# Substitutions in a nanobody designed against YtxJ

The target is the bacillithiol system redox-active protein YtxJ from Crocinitomicaceae, or possibly one domain of it: MGLFSSKKNTNSNVNWIPLNSIEQLNELTEFSKEKPVVIFKHSTRCSISTMSKSRLDSNWVGTDEDAVMVYLDLIKYRDLSTQIASDFNIMHESPQILVIKNGVCTYSATHGNIDAKLVKAAL

The starting binder is a nanobody (VHH) of 117 residues: QVQLQESGGGLVEAGGSLRLSCLGSGLASSFWIVGWFRQAPGKEREFVASIFLRTGGTNYADSVKGRFTISRDNAKNTVYLQMSSLKPEDTAVYYCAGRSLSGDVVWGQGTQVTVSS

The predicted pose of the binder on its target:
């Protein structure tokens, strides 16, 4: 239902798709065989995590042709974070960014190591 | 931008069946999820069913579970809604919608379904 709501983008260089279900994660994982999928996990209640997302938004130099950009609200969707750790054999961290290609995580970064240029280079 | 076109609507008696189609050139490559919605006169548009295009996973509104089936044929760039055991309450304009990989939502023009008693 909310997956079909219009998104208004006021201050972001990135067209973020919210990740809300395991079924959606599975669909996006299959899509990663066609184009890289970037998953950004952050806590909407933590100012440090919010600042990390804002910095990524401000510095992102990629386009829709480079990757599908996906974000996960860790407070609301803890089960999804557990599923991501299991699916990609990656220890959970917050904030954390993952690049998924061909169904596997090929790059990840956490906390202060999250850098838009490094993520773009890993695509 | 892929455009979506619904077809298959019409007048049907209660208890009857209809199959709606949602067609878009490049639908299977452009969207990750397609859904059906409906709007009766004087009411807000409501969710009916959705399907994930690569995995085939489905979701249904409670009011249509067991009576409606959503399916896709990616080779034909088409999503179907098979409606069975139709009731007068199912009378509405039915819209298909797709969420694109760039985050945009695309709506079709709608097709009228009228269920007479």

In the starting model, the binder covers the target's N-terminal loop, including M1, L3, F4 and S5, and a helical surface from E23 to E34 that is rich in glutamate. The binder's CDR2 lies along that surface, its CDR3 reaches toward target F31, D64 and V68, and several of its side chains surround target F4. Numbering is sequential along each chain and follows no antibody scheme.

All structures and binding effects described here are computed, and none has been measured. Each variant is made from, and compared with, the incumbent, the best design up to that point.

## 1. V34I

V34I is predicted to be tolerated. Binder position 34, in CDR1, only grazes target F4 with either valine or isoleucine. The extra carbon makes no new contact, which probably explains the lack of effect. The starting design remains the incumbent.

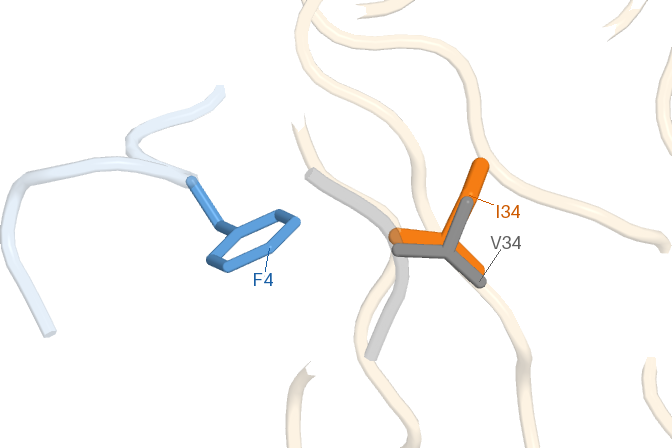
V34I beside target F4, with the old side chain in gray, the new one in orange and target residues in blue. Each close-up shows one of several predicted models, with close polar atoms joined by dashes; some don't hold up in repeat predictions, and the text doesn't count them.

## 2. T55Y+L101V

T55Y+L101V is predicted to be severely damaging and is dropped. In CDR2, T55 rests against target N26 and E27 and hydrogen-bonds to E27 through both backbone and side chain. In CDR3, L101 meets the target's hydrophobic F31 and V68. The variant cannot be placed reliably on the target. Tyrosine may be too large and valine too short, but their effects cannot be separated.

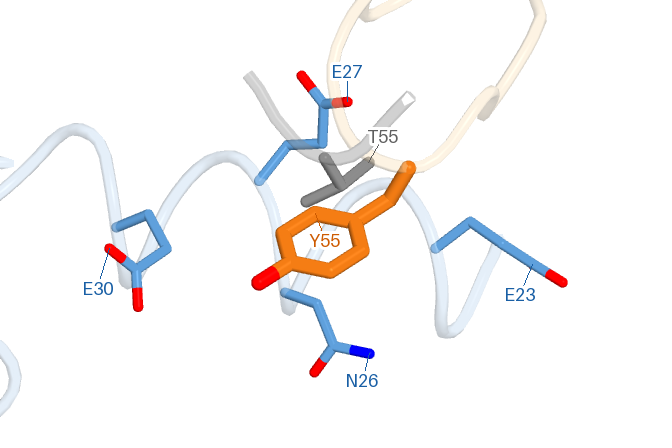
T55Y with target E23, N26, E27 and E30.

## 3. F52D

Predicted affinity falls steeply with F52D, which is not kept. The ring of F52, in CDR2, lies against target L3, E23, Q24 and E27, bridging the N-terminal loop and the helix. With aspartate, no dependable complex emerges. Removing a broad nonpolar surface and placing a negative charge near glutamates are both plausible causes.

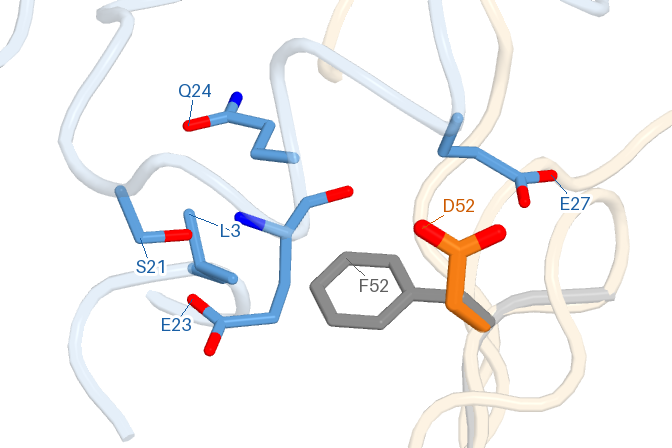
F52D, overlaid on the earlier design's pose, with target L3, E23, Q24 and E27.

## 4. L101H

L101H gives a poorer predicted binder. Leucine at this CDR3 position touches both F31 and V68 of the target, whereas histidine keeps only F31. The more polar imidazole appears less suited to this hydrophobic patch, and leucine stays.

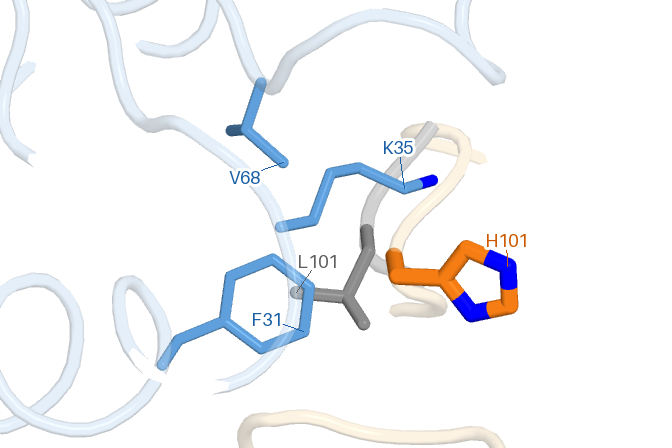
L101H with target F31, K35 and V68.

## 5. T55L

T55L is predicted to be harmful. Leucine preserves the CDR2 contacts with target N26 and E27, including the backbone hydrogen bond, and also reaches E30. Lacking a hydroxyl, however, it cannot make threonine's side-chain hydrogen bond to E27. Binder R54 also loses its salt bridge to E27, and binder L101 its contact with target V68. The added surface seems not to repay these losses, and T55 is retained.

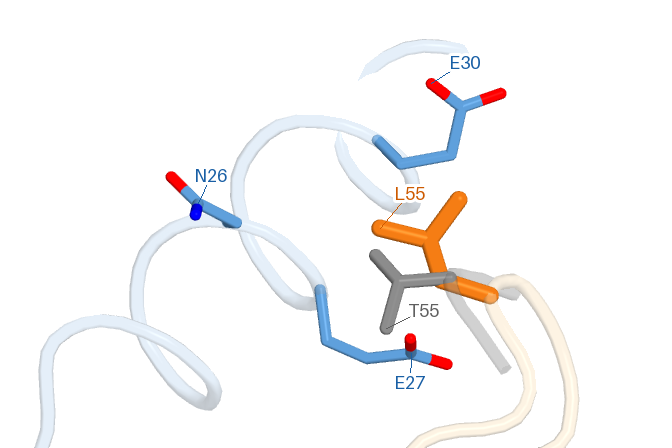
T55L with target N26, E27 and E30.

## 6. R99Y

R99Y is a much poorer predicted binder and is discarded. R99, in CDR3, hydrogen-bonds to the target backbone at L3 and S5, on either side of F4. The tyrosine variant has no trustworthy binding mode. A guanidinium group can donate to several backbone carbonyls at once, and a phenol probably cannot hold the loop in the same way.

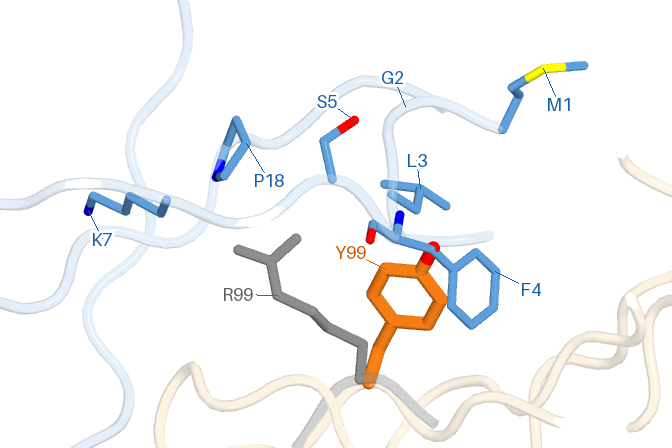
R99Y, overlaid on the earlier design's pose, with the target's N-terminal residues, including L3, F4 and S5.

## 7. S102R

S102R is predicted to be advantageous. Serine at this CDR3 position merely rests against target D64, while arginine keeps that contact and adds a salt bridge to the carboxylate. A long, positive side chain appears to complement this acidic loop. The variant becomes the incumbent.

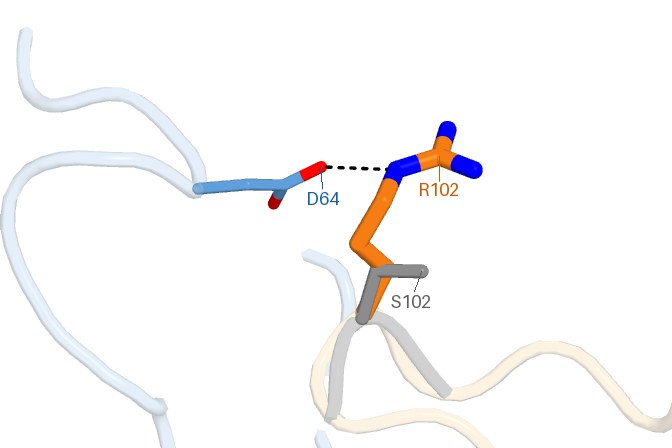
S102R with target D64.

## 8. A97Y

With A97Y, predicted affinity drops sharply. The methyl group of A97, at the base of CDR3, is part of the pocket that receives target F4. The model finds no convincing arrangement for the variant, perhaps because a tyrosine ring would fill the space that F4 needs. Alanine is kept.

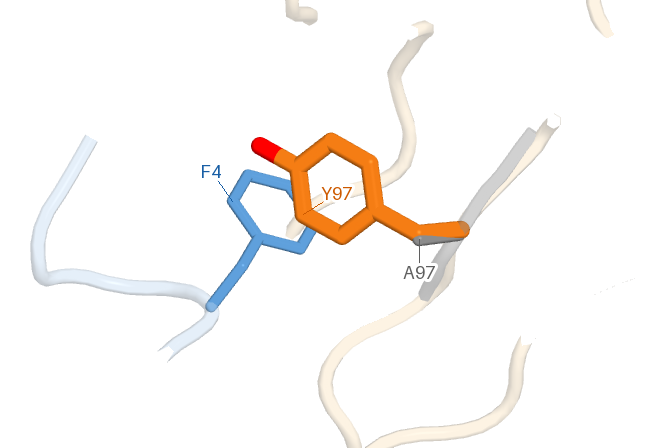
A97Y, overlaid on the earlier design's pose, with target F4.

## 9. G35M+R54H

G35M+R54H is predicted to be highly damaging. G35, in CDR1, lies at the margin of target F4. R54, in CDR2, forms salt bridges with target E27 and E34, rests against F31 and hydrogen-bonds to E27 through its backbone. The variant's position on the target is uncertain. Methionine could crowd F4, and the shorter, largely neutral histidine is unlikely to span the glutamates, but either might be responsible. Neither is carried forward.

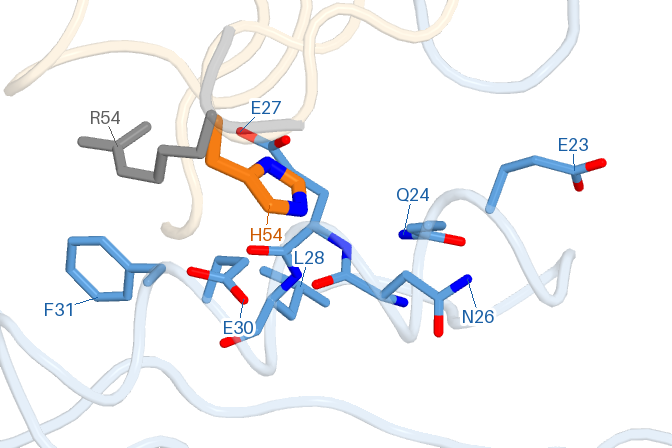
R54H, overlaid on the earlier design's pose, with target residues including E27, E30 and F31.

## 10. W32F+R54K

Predicted affinity falls with W32F+R54K, and the pair is set aside. In CDR1, phenylalanine reproduces tryptophan's contacts with target L3, I17, Q24 and E27. In CDR2, lysine keeps the salt bridge to target E34 and touches E30, but gives up the salt bridge to E27. The bridge between binder R102 and target D64 also disappears. Weaker charge pairing is a reasonable explanation, although neither substitution is tested alone.

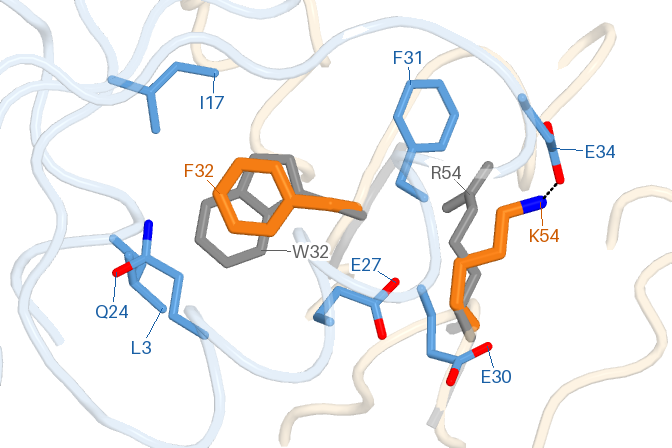
W32F+R54K with target L3, I17, Q24, E27, E30, F31 and E34.

## 11. G57S+L101F

G57S+L101F is a better predicted binder and replaces the incumbent. In CDR3, phenylalanine keeps leucine's contacts with target F31 and V68 and extends to L28. In CDR2, serine just brushes target E23, where glycine makes no lasting contact. Binder W32 loses touch with target I17. Fuller coverage of the hydrophobic patch is the likelier source of the gain, though this variant alone cannot assign the credit.

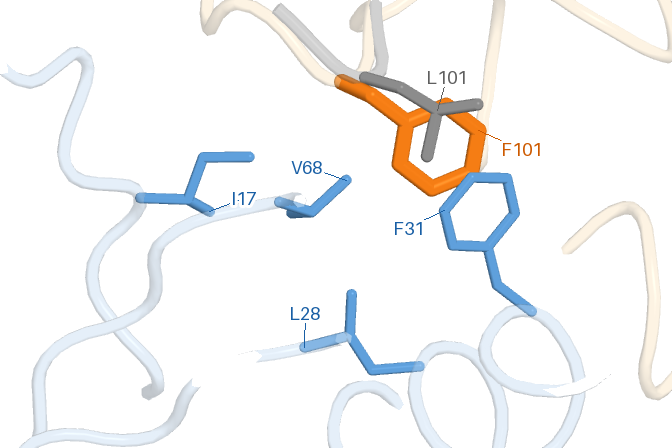
L101F with target I17, L28, F31 and V68.

## 12. S50R

S50R is predicted to be very harmful. The small S50, in CDR2, borders target F4, whereas arginine leaves F4 and forms a salt bridge with target E27. Other contacts are lost with it: binder F47 with target M1, binder F52 with target Q24, and the backbone hydrogen bond from binder L53 to E27. The large side chain seems to unsettle the interface far more than its salt bridge helps, so serine stays.

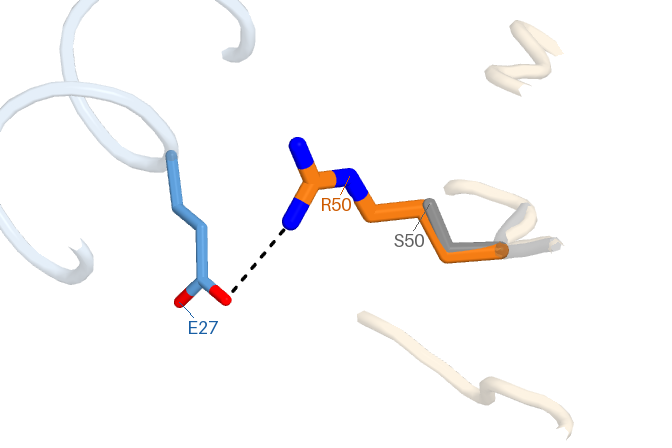
S50R with target E27, the old binder being overlaid on the new pose.

## 13. W32L

Predicted affinity rises with W32L. Tryptophan at this CDR1 position lies against target L3, Q24 and E27, while leucine instead meets L28 and F31, a more uniformly hydrophobic surface. CDR3 gains contacts as well, with R99 reaching target I17 and F101 reaching target K35 and E65. Removing the bulky indole may let the binder settle more closely. This variant is the new incumbent.

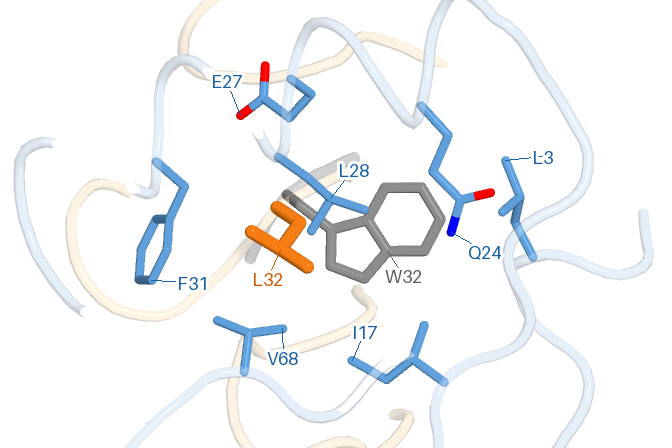
W32L with target L3, I17, Q24, E27, L28, F31 and V68.

## 14. S50A

S50A is predicted to be harmless. Alanine contacts target F4 as serine does, and binder I33 and N59 pick up contacts with target L3 and M1, respectively, without a net benefit. Taken with S50R, this suggests that small size matters here more than the hydroxyl. The incumbent keeps S50.

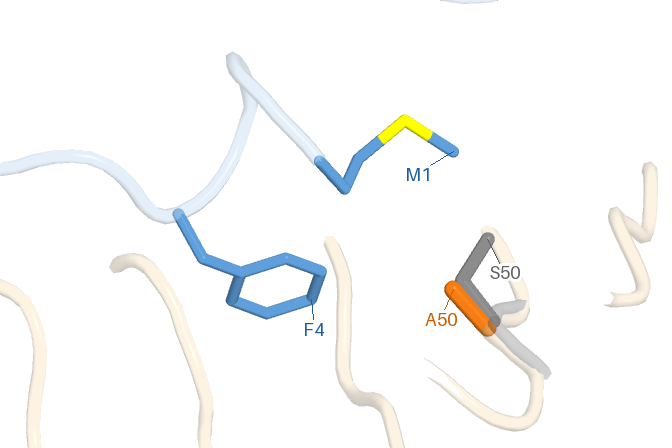
S50A with target M1 and F4.

## 15. R102K

R102K leaves predicted affinity essentially unchanged. In the present incumbent, R102 lies against target D64 and E65, with its salt bridge now directed to E65 and a backbone hydrogen bond to target N15. Lysine reproduces all of this, although binder F101 loses contact with E65. Either long cation appears to serve, and arginine is retained.

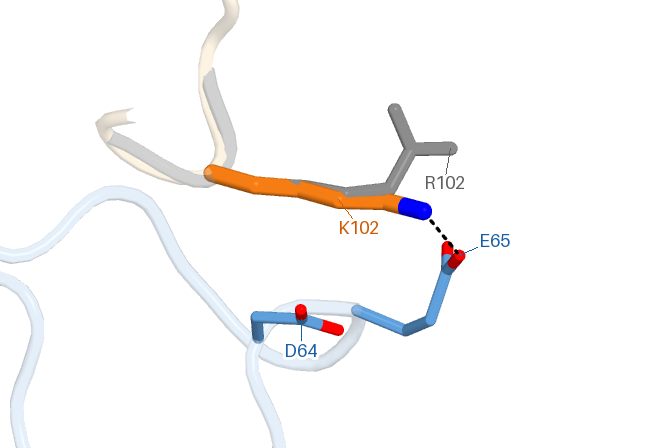
R102K with target D64 and E65.

## 16. V105R

V105R is predicted to be strongly damaging and is not adopted. V105, in CDR3, sits against F4 and S6 of the target's N-terminal loop. No reliable complex is modelled with arginine. A long, charged side chain is probably a poor replacement for a compact hydrophobic one beside the F4 ring.

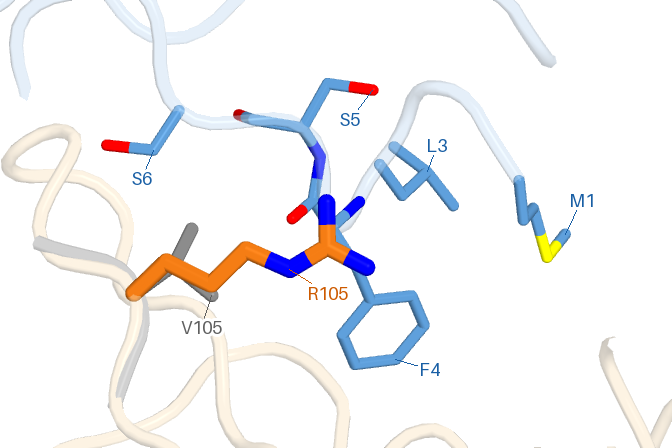
V105R, overlaid on the earlier design's pose, with target M1, L3, F4, S5 and S6.

## 17. S57G

S57G, a return to the starting residue, is predicted to be tolerated. The faint contact with target E23 disappears, as does the contact between binder framework residue F47 and target M1. Serine thus seems to contribute little, which points to L101F as the source of the gain in variant 11. The incumbent, with S57, stands.

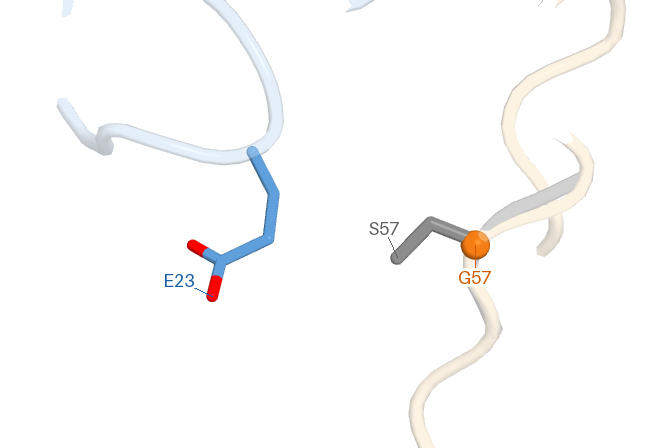
S57G with target E23.

## 18. S57Y+S100R

S57Y+S100R makes a far poorer predicted binder. Both serines are peripheral, with S57 in CDR2 skimming target E23 and S100 in CDR3 skimming target I17. Even so, the variant cannot be positioned with any certainty. Such slight contacts do not explain the result, though one or both larger side chains may lack room. Both serines remain.

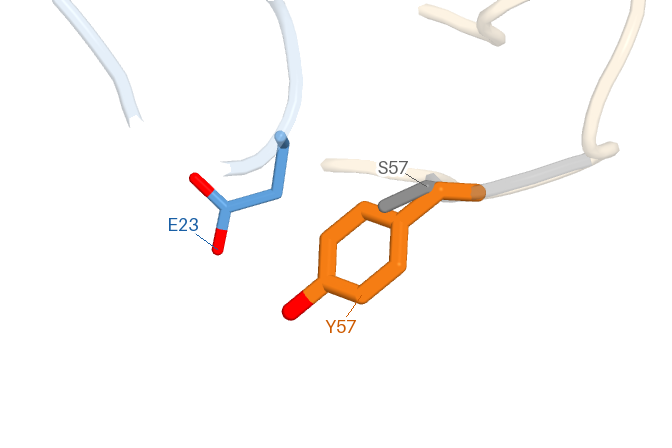
S57Y, overlaid on the earlier design's pose, with target E23.

## 19. R99G+R102Y

R99G+R102Y is predicted to be very damaging and is dropped. Glycine forfeits R99's hydrogen bonds to the target backbone at L3 and S5, along with its contact with I17. Tyrosine at binder position 102 still touches target D64 but loses the E65 salt bridge and the backbone hydrogen bond to N15. Binder S50, F52 and F101 part from target F4, L3 and K35, respectively, while binder L32 gains target E27. Both CDR3 substitutions remove polar anchors, and their shares of the loss are unresolved.

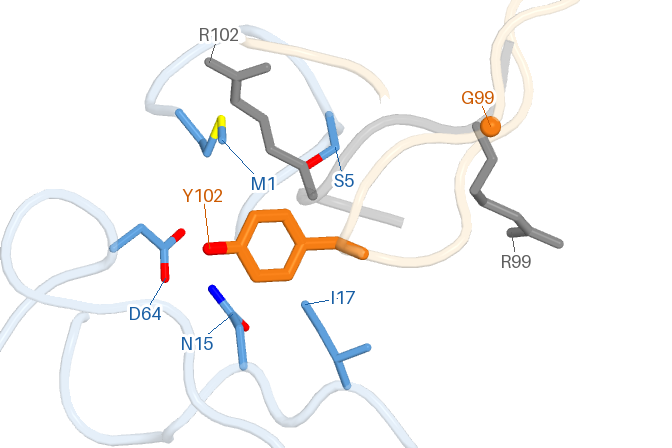
R99G+R102Y with target M1, S5, N15, I17 and D64, the old binder being overlaid on the new pose.

## What the predictions favor at this site

The best design overall is variant 13, which carries W32L+G57S+L101F+S102R. It is a far better predicted binder than the starting nanobody, and its interface is modelled with confidence.

Its sequence is: QVQLQESGGGLVEAGGSLRLSCLGSGLASSFLIVGWFRQAPGKEREFVASIFLRTGSTNYADSVKGRFTISRDNAKNTVYLQMSSLKPEDTAVYYCAGRSFRGDVVWGQGTQVTVSS

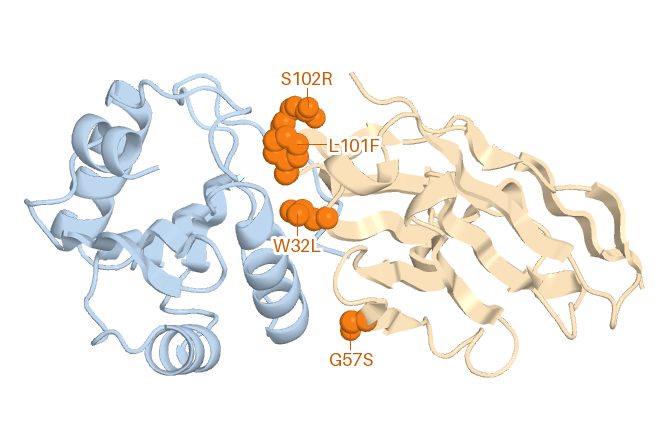
The whole final complex, with the target in pale blue, the binder in pale orange and the side chains that differ from the start as orange spheres.

At the target's N-terminal loop, the predictions favor a pocket that leaves room for F4. Binder I33, F37, S50, A97 and V105 line it, with a small residue preferred at 50, alanine at 97 and a compact hydrophobe at 105. Binder R99 holds the neighboring target backbone through hydrogen bonds.

Along the helix, they favor binder F52 across target L3 and Q24, a hydroxyl-bearing T55 at target E27, and R54 paired with target E27 and E34. The hydrophobic patch of target L28, F31 and V68 is best served by leucine at binder position 32 and phenylalanine at 101. The acidic loop at target D64 and E65 favors arginine or lysine at binder position 102.

The changes to avoid, according to the predictions, are bulky or charged side chains in the F4 pocket, a negative charge beside the helix glutamates, a polar residue on the hydrophobic patch, and loss of the hydrogen-bond donors at binder positions 55 and 99. An added salt bridge appears to help only when the surrounding contacts survive.